The binding site on the Mycobacterium tail terminator poses a mixed chemical problem. Its helices and loops place greasy side chains close to charged and polar ones, so a binder has to cover hydrophobic surface without leaving polar groups buried and unpaired.

The target sequence is: MTIPILGTPSAYRLTRNYFLAECPARGWPTNFEQRVPDPLPSGRRFWTCELLNTVKPLRFTSSQLLQLRYYDPNGARAEQIAFDAWELWQVMPSFGLVQDVEHAGGPTSQKDPDYPDLERYVITAWVTVVNTNPVITP

The starting binder, a nanobody, is: QVQLQESGGGLVQAGGSLRLSCAASGTSFIVLSMGWYRQAPGKEREFVATISFLGYTNYADSVKGRFTISRDNAKNTVYLQMNSLKPEDTAVYYCAVTLFTDDYNIYWGQGTQVTVSS

Modelled complex:
Amino acid sequence: MTIPILGTPSAYRLTRNYFLAECPARGWPTNFEQRVPDPLPSGRRFWTCELLNTVKPLRFTSSQLLQLRYYDPNGARAEQIAFDAWELWQVMPSFGLVQDVEHAGGPTSQKDPDYPDLERYVITAWVTVVNTNPVITP
Amino acid sequence: QVQLQESGGGLVQAGGSLRLSCAASGTSFIVLSMGWYRQAPGKEREFVATISFLGYTNYADSVKGRFTISRDNAKNTVYLQMNSLKPEDTAVYYCAVTLFTDDYNIYWGQGTQVTVSS
Repeated sequence: MTIPILGTPSAYRLTRNYFLAECPARGWPTNFEQRVPDPLPSGRRFWTCELLNTVKPLRFTSSQLLQLRYYDPNGARAEQIAFDAWELWQVMPSFGLVQDVEHAGGPTSQKDPDYPDLERYVITAWVTVVNTNPVITP
Repeated sequence: QVQLQESGGGLVQAGGSLRLSCAASGTSFIVLSMGWYRQAPGKEREFVATISFLGYTNYADSVKGRFTISRDNAKNTVYLQMNSLKPEDTAVYYCAVTLFTDDYNIYWGQGTQVTVSS
């Protein structure tokens, strides 16, 4: 008998699935990937989200630093949606697989030099997830 | 592992109303999105309405103003109030949910028949 290895849920995937469930009813775009889509979606509004760091202060949890980015050609709309997105993110369910969502930075306007015609807002947060039971191994 | 139980379908006269229900059971995860889709004979399954975990709603243009979606998070149940029904609303209505997990997950009910006679 081997001791089971606990699985670490992806905070990126949890955040993406949460936003994809909440975005449509708000009229927010549902392009939400790790990289800027190519080609750009119609309307040139989309999200990116990147894992910047992971720490494991405890055996059964991990804290994953995510940077959420919102792109929009309209600056006033981008600012409003970015602030509303932080409100949405901080109320992501905080039991079961997610223990906490802790603000680390933003919303802050940070232009992407590769897309000068787009505004970009950036929000950074630590998402603490609870390790899951192992899957059956071969 | 999630089971969806739909109810409330049936036969109704044009202009009438029906209320569909769908209860989700058997999960240890939070139910994120809940919604309704429909499929008429010979047609593709189409979106009708969704409601997010936080209560925000989205509707197909064809049902806006006539249908109202709501949910009871304590019961993991979604409702579709269908008013001013038309013969073109005739279809099998399917409940769909997503769970708060790090995998792709859409779960479907077995469907309930709605028939609107003229």

Every structure and outcome here is a prediction, and none rests on a binding measurement. Residues are numbered sequentially along each chain, not by an antibody scheme. Mutations are always in the binder, whose binding loops are CDR1, CDR2 and CDR3. Each candidate is made from the running best and compared with it, and its mutations are carried forward only if it improves on that design.

## Candidate 1

Q: Would S33R and D103I make the binder better?

A: Probably not; it looks far worse. In the starting design, S33 in CDR1 rests against target A21, and D103 in CDR3 makes a backbone hydrogen bond to target N17. The variant cannot be placed reliably on the target, so its contacts are unknown. Arginine may be too bulky beside A21, but the loss of the aspartate could also matter.

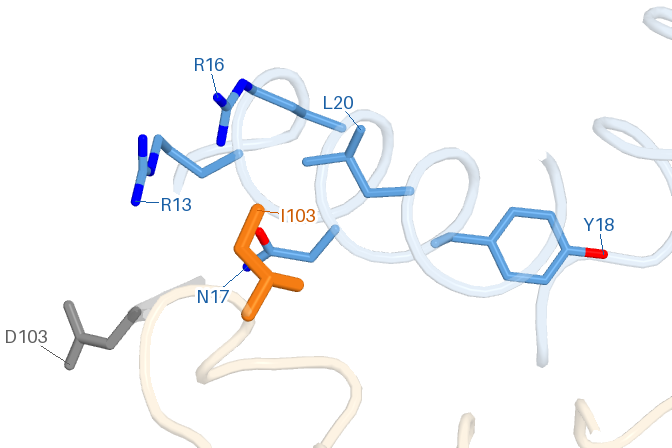
D103I is overlaid on the earlier pose near target R13, R16 and N17, with the old side chain gray, the new one orange and target residues blue. The close-ups each come from a single predicted structure, whose polar contacts are dashed; the text counts only contacts that most of the models share.

## Candidate 2

Q: Would F53Y with D102E be considered an affinity-maturing change?

A: Yes, it is predicted to mature affinity, and both mutations enter the running best. In CDR2, Y53 keeps the backbone hydrogen bond to target E22 and the contact with P93. In CDR3, E102 still bonds to the backbone of target S10, and adds packing against R13 and a backbone hydrogen bond to N17. Binder D103 gains a salt bridge with target R13 and binder F100 reaches target Y18, although binder S33 leaves A21. The longer acid may seat CDR3 better, but neither mutation is tested alone.

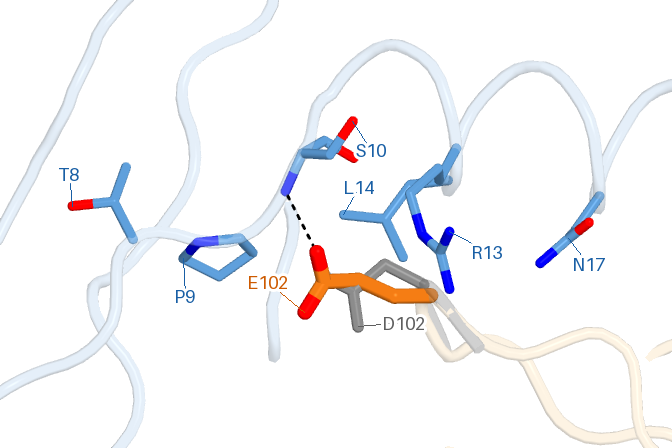
D102E is shown with target P9, S10, R13, L14 and N17.

## Candidate 3

Q: Do F29A and S52Q undermine what the running best already does well against the target?

A: Yes, they are predicted to undermine it badly, and no dependable binding mode emerges. Alanine removes the CDR1 ring that lies against target L97. S52 in CDR2 hydrogen-bonds to target E22, and glutamine may be too long to reproduce that close pairing.

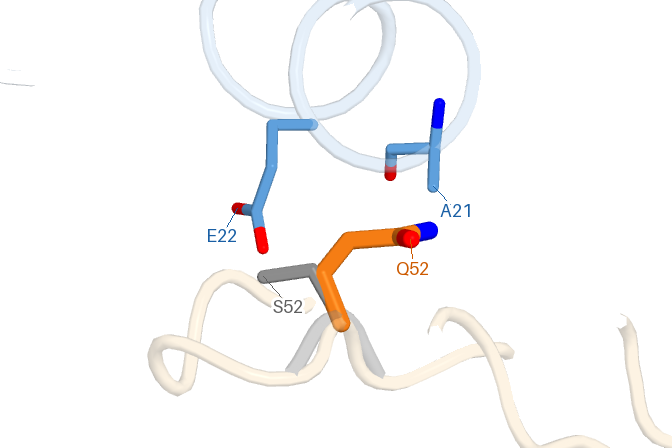
S52Q is overlaid on the earlier pose beside target A21 and E22.

## Candidate 4

Q: What is the expected affinity change for the F29T, T57K, D103T and Y104T variant?

A: A large predicted decrease, with no credible bound arrangement. In the running best, F29 meets target L97, T57 grazes A25, D103 pairs with R13, and Y104 covers N17 and L20. Threonines supply neither the rings nor the negative charge, so several losses may add up.

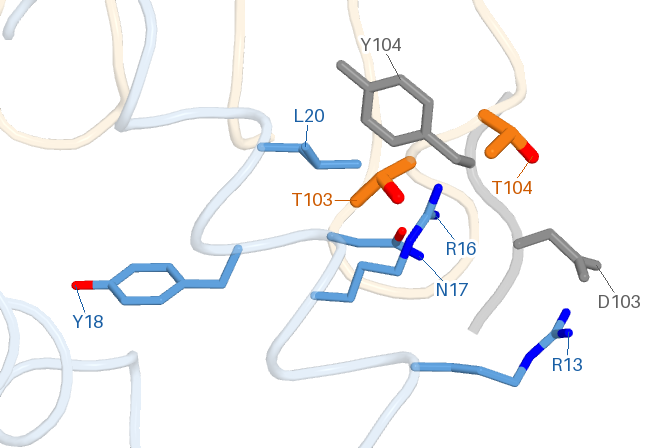
D103T and Y104T are overlaid on the earlier pose near target R13, N17 and L20.

## Candidate 5

Q: How is the thermodynamic favourability of binding affected by F29Q and L32Q?

A: It is predicted to go down sharply, and the binder's position becomes uncertain. Before the mutations, F29 touches target L97 while L32 sits against target Y18 and A21. Polar amides in CDR1 are probably costly to strip of water against these largely nonpolar partners.

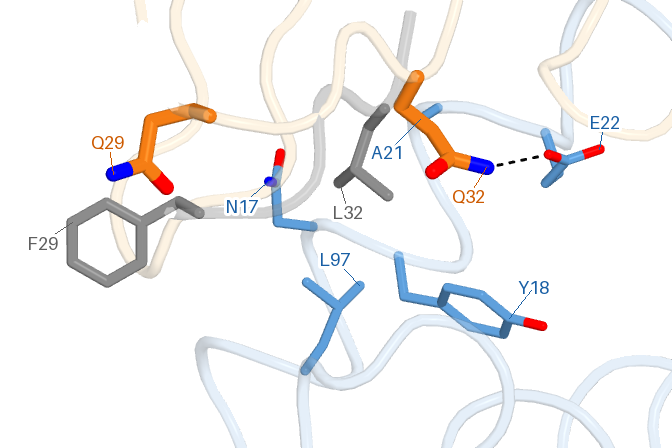
L32Q and F29Q are shown with target Y18, A21 and L97.

## Candidate 6

Q: Would L32A, S52H, E102W and Y104V make the binder better?

A: Probably not; it looks much worse, and yields no trustworthy complex. Alanine and valine shrink side chains that cover the target helix from N17 to A21. Histidine and tryptophan put bulky rings where the binder hydrogen-bonds to target E22 and S10. Both gaps and crowding are plausible.

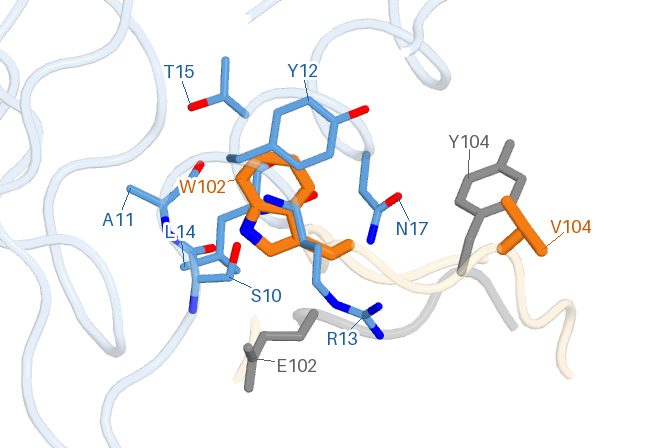
E102W and Y104V are overlaid on the earlier pose near target S10, R13, L14 and N17.

## Candidate 7

Q: Would Y53K, L54G, E102Q and D103S together count as affinity maturation?

A: No, they severely erode predicted affinity, leaving the new contacts unresolved. The CDR2 mutations replace side chains that meet target P93, E22 and V91. The CDR3 mutations remove two negative charges beside target R13. Both loops may therefore lose their footing.

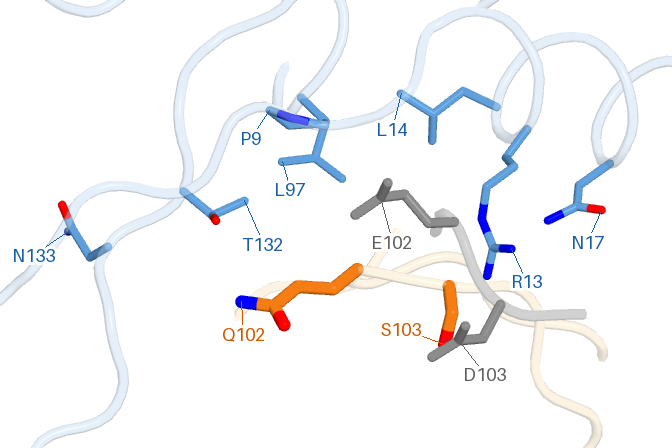
E102Q and D103S are overlaid on the earlier pose near target P9, R13 and N17.

## Candidate 8

Q: Do F29W and T57I undermine what the running best already does well?

A: Yes, predicted binding is weaker. W29 meets target L97 as phenylalanine does, I57 skims target A25 as threonine does, and binder S33 regains target A21. These contacts do not explain the decline.

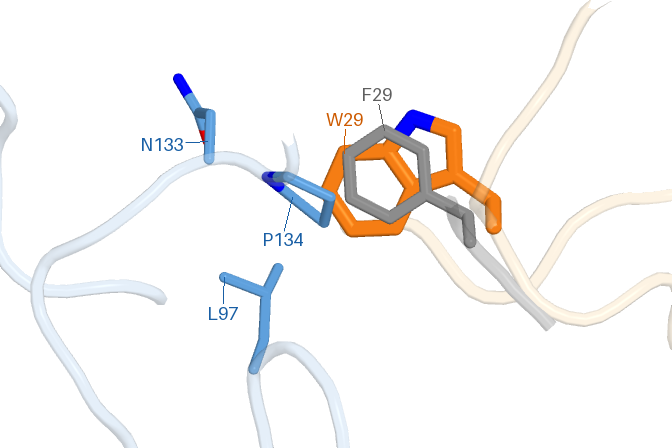
F29W is shown with target L97, N133 and P134.

## Candidate 9

Q: What is the expected affinity change for the S52K and Y53V variant?

A: A steep decrease is expected, and the variant finds no convincing placement. Lysine could in principle pair with target E22, but it may not fit where the small serine makes its hydrogen bond. Valine also removes the ring lying against target P93, so the cause remains open.

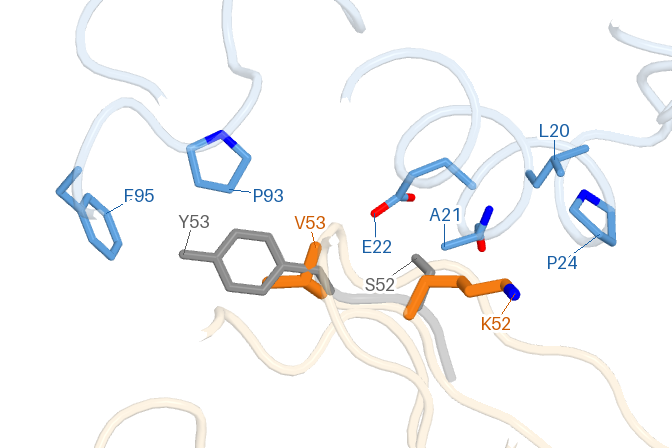
S52K and Y53V are overlaid on the earlier pose near target E22, P93 and F95.

## Candidate 10

Q: How is the thermodynamic favourability of binding affected by I30P and Y53F?

A: It is predicted to be about the same, so neither mutation is kept. P30 in CDR1 takes over isoleucine's contacts with target P93 and F95. F53 retains the contact with target P93 and the bond to E22, which uses the binder's backbone and so needs no tyrosine hydroxyl.

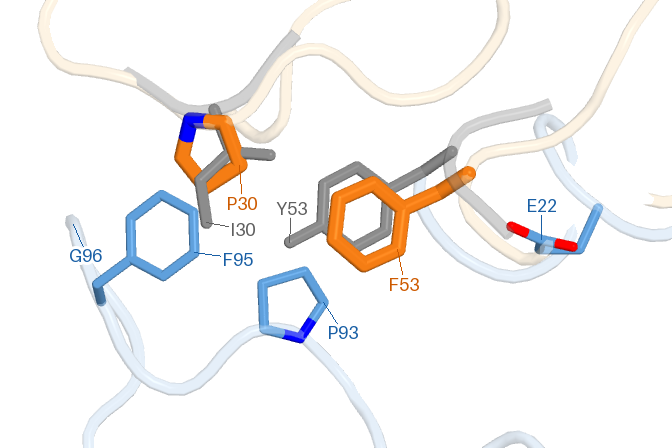
Y53F and I30P are shown with target E22, P93 and F95.

## Candidate 11

Q: Would T57G and E102L make the binder better?

A: Probably not; it looks worse. L102 still fits against target P9, R13 and L14 and keeps its own backbone hydrogen bonds, but its hydrocarbon side chain cannot bond to the backbone of target S10. That loss is a plausible cause, though glycine, still marginal to target A25, might also loosen CDR2.

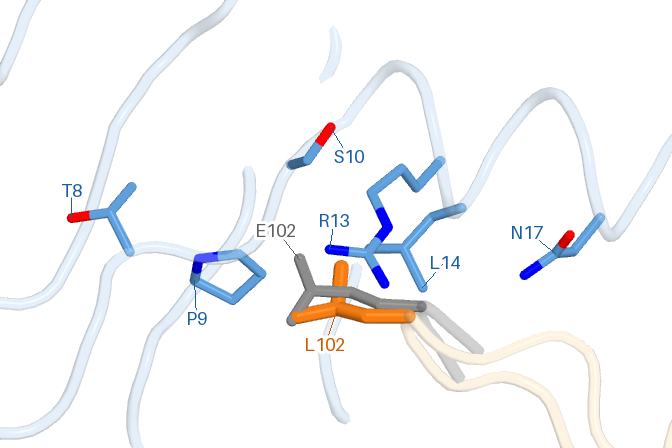
E102L is shown with target P9, S10, R13 and L14.

## Candidate 12

Q: Would S28T, F29L, L54F and N105R be considered an affinity-maturing set?

A: Yes, computed affinity rises, and all four join the running best. F54 keeps leucine's contacts with target E22 and V91 and extends to Y18 and L88, while binder T50 and Y56 settle against target A25. Binder positions 28 and 105 make no lasting contact before or after. L29 lets go of target L97, Y53 leaves target P93, and E102 loses its bond to target N17. Fuller coverage of the hydrophobic patch by F54 may outweigh these losses, although its effect is not isolated.

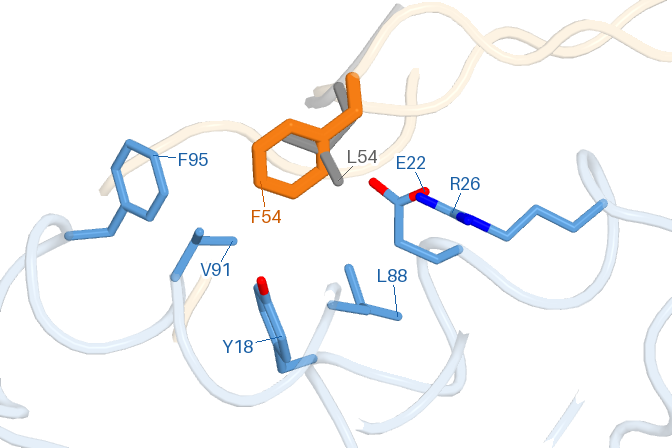
L54F is shown with target Y18, E22, L88 and V91.

## Candidate 13

Q: Do T57P and Y104F undermine what the running best already does well?

A: Yes, modelled binding weakens. F104 keeps the contact with target L20, and P57 still only brushes A25. However, binder T50 and Y56 come away from target A25, and F54 loses its backbone hydrogen bond to target E22. This suggests that proline distorts CDR2, though the missing tyrosine hydroxyl may contribute.

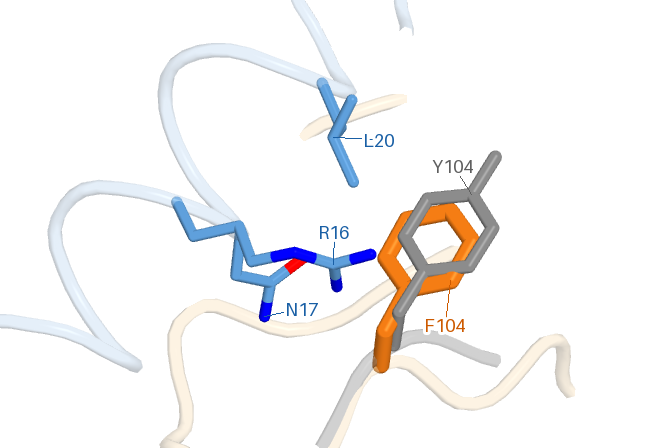
Y104F is shown with target R16, N17 and L20.

## Candidate 14

Q: What is the expected affinity change for the I30P and I106Y variant?

A: An increase is predicted, and both mutations are carried forward. P30 lies against target F95 as isoleucine does, position 106 in CDR3 has no persistent contact either way, and binder L32 loses target Y18. The contacts offer no clear reason for the gain. I30P also appears in the neutral candidate 10, but the different background prevents crediting I106Y alone.

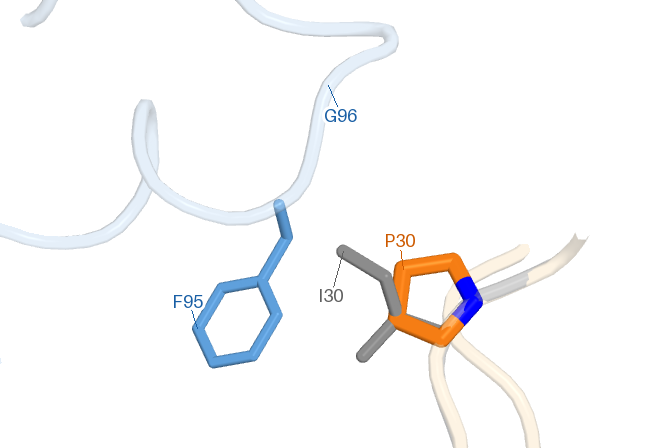
I30P is shown with target F95 and G96.

## Candidate 15

Q: How is the thermodynamic favourability of binding affected by Y53N, N58I, E102V and Y104I?

A: It is computed to fall a long way. N53 preserves tyrosine's contacts, but I58 in CDR2 loses the hydrogen bond to the backbone of target P24. V102 gives up target P9 and the S10 bond, and I104 keeps target N17 but no longer reaches L20. Lost hydrogen bonds and thinner packing probably act together.

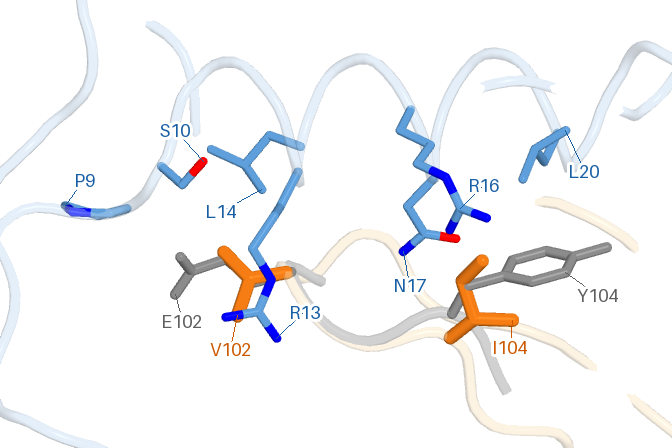
E102V and Y104I are shown with target P9, S10, N17 and L20.

## Candidate 16

Q: Would F54L and E102P make the binder better?

A: Probably not; it looks far worse. Returning to leucine at 54 surrenders target Y18, L88 and F95. P102 keeps glutamate's packing and adds a backbone bond to target N17, but loses the bond to S10. Either change could account for the drop, which new contacts from other binder residues to target P93 and Y18 do not appear to offset.

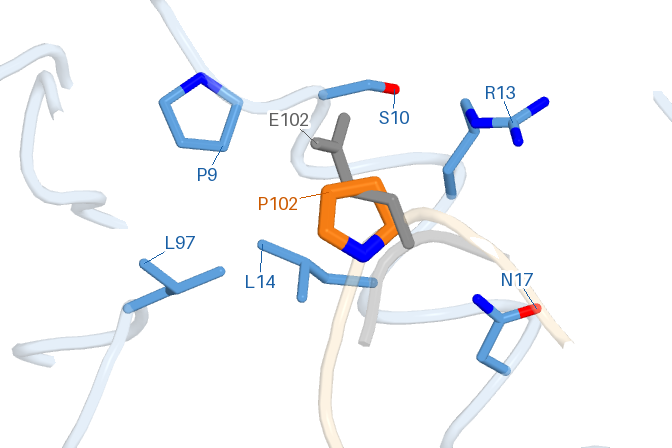
E102P is shown with target P9, S10, R13 and L14.

## Candidate 17

Q: Would T57M with F100I be considered an affinity-maturing change?

A: No, it greatly erodes predicted affinity. F100 in CDR3 nestles among target L14, Y18, M92, F95 and V98, whereas I100 reaches only F95 and L97. Binder F54 and E102 also lose backbone hydrogen bonds, although E102 gains a salt bridge with target R13. Since M57 stays at the fringe of target A25, an underfilled hydrophobic pocket is the likelier explanation.

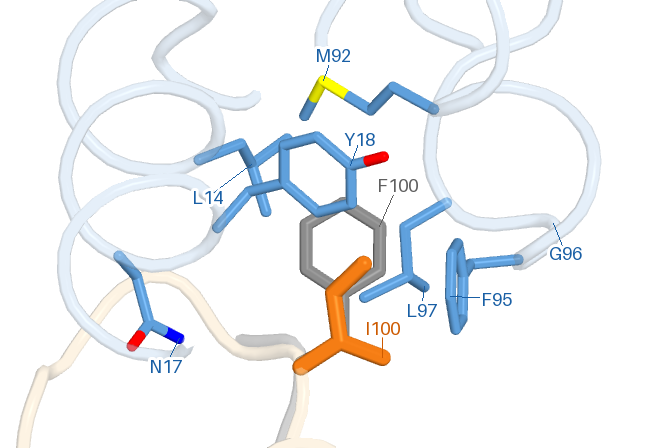
F100I is shown with target L14, Y18, M92, F95 and L97.

## Candidate 18

Q: Do N58W and T101H undermine what the running best already does well?

A: Yes, they are expected to weaken binding. W58 still touches target A25 but lacks asparagine's hydrogen bond to the P24 backbone, and binder T50 slips off A25. H101 in CDR3 keeps its backbone bond to target N17. The visible losses point toward CDR2, without ruling out a cost from histidine.

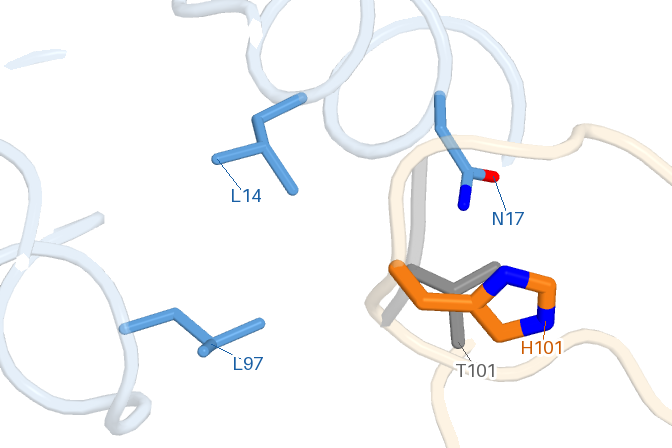
T101H is shown with target L14, N17 and L97.

## What this target wants from a binder

The overall best is candidate 14, predicted to be far better than the start. It carries S28T, F29L, I30P, F53Y, L54F, D102E, N105R and I106Y.

Its sequence is: QVQLQESGGGLVQAGGSLRLSCAASGTTLPVLSMGWYRQAPGKEREFVATISYFGYTNYADSVKGRFTISRDNAKNTVYLQMNSLKPEDTAVYYCAVTLFTEDYRYYWGQGTQVTVSS

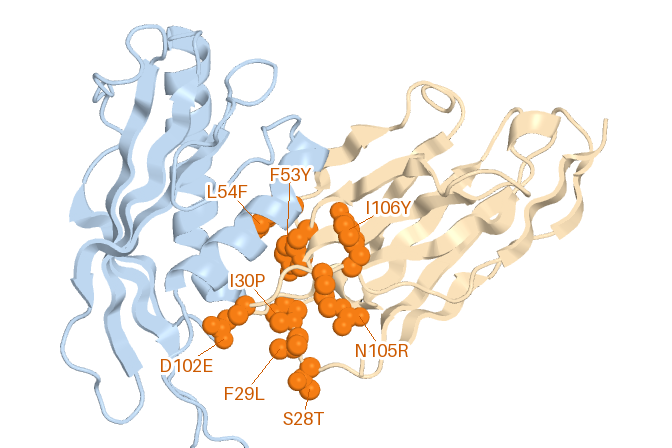
The whole final complex is shown with the target pale blue, the binder pale orange and the side chains that differ from the start as orange spheres.

Because every candidate combines mutations, preferences at single positions are inferences. The predictions favour aromatic rings at binder positions 54 and 100, covering the hydrophobic surface around target Y18 and F95. Binder P30, L32 and Y53 add packing on F95, and Y104 covers target N17 and L20. A ring at binder position 29 appears dispensable.

Around this core, the predictions favour closely fitted polar groups: a small serine at 52 for target E22, asparagine at 58 for the P24 backbone, glutamate at 102 for the S10 backbone, and aspartate at 103 for R13. They argue against enlarging position 52, shrinking the rings at 54 or 100, removing the charge at 103, or putting hydrophobic side chains at 58 or 102, where packing can survive while a hydrogen bond is lost.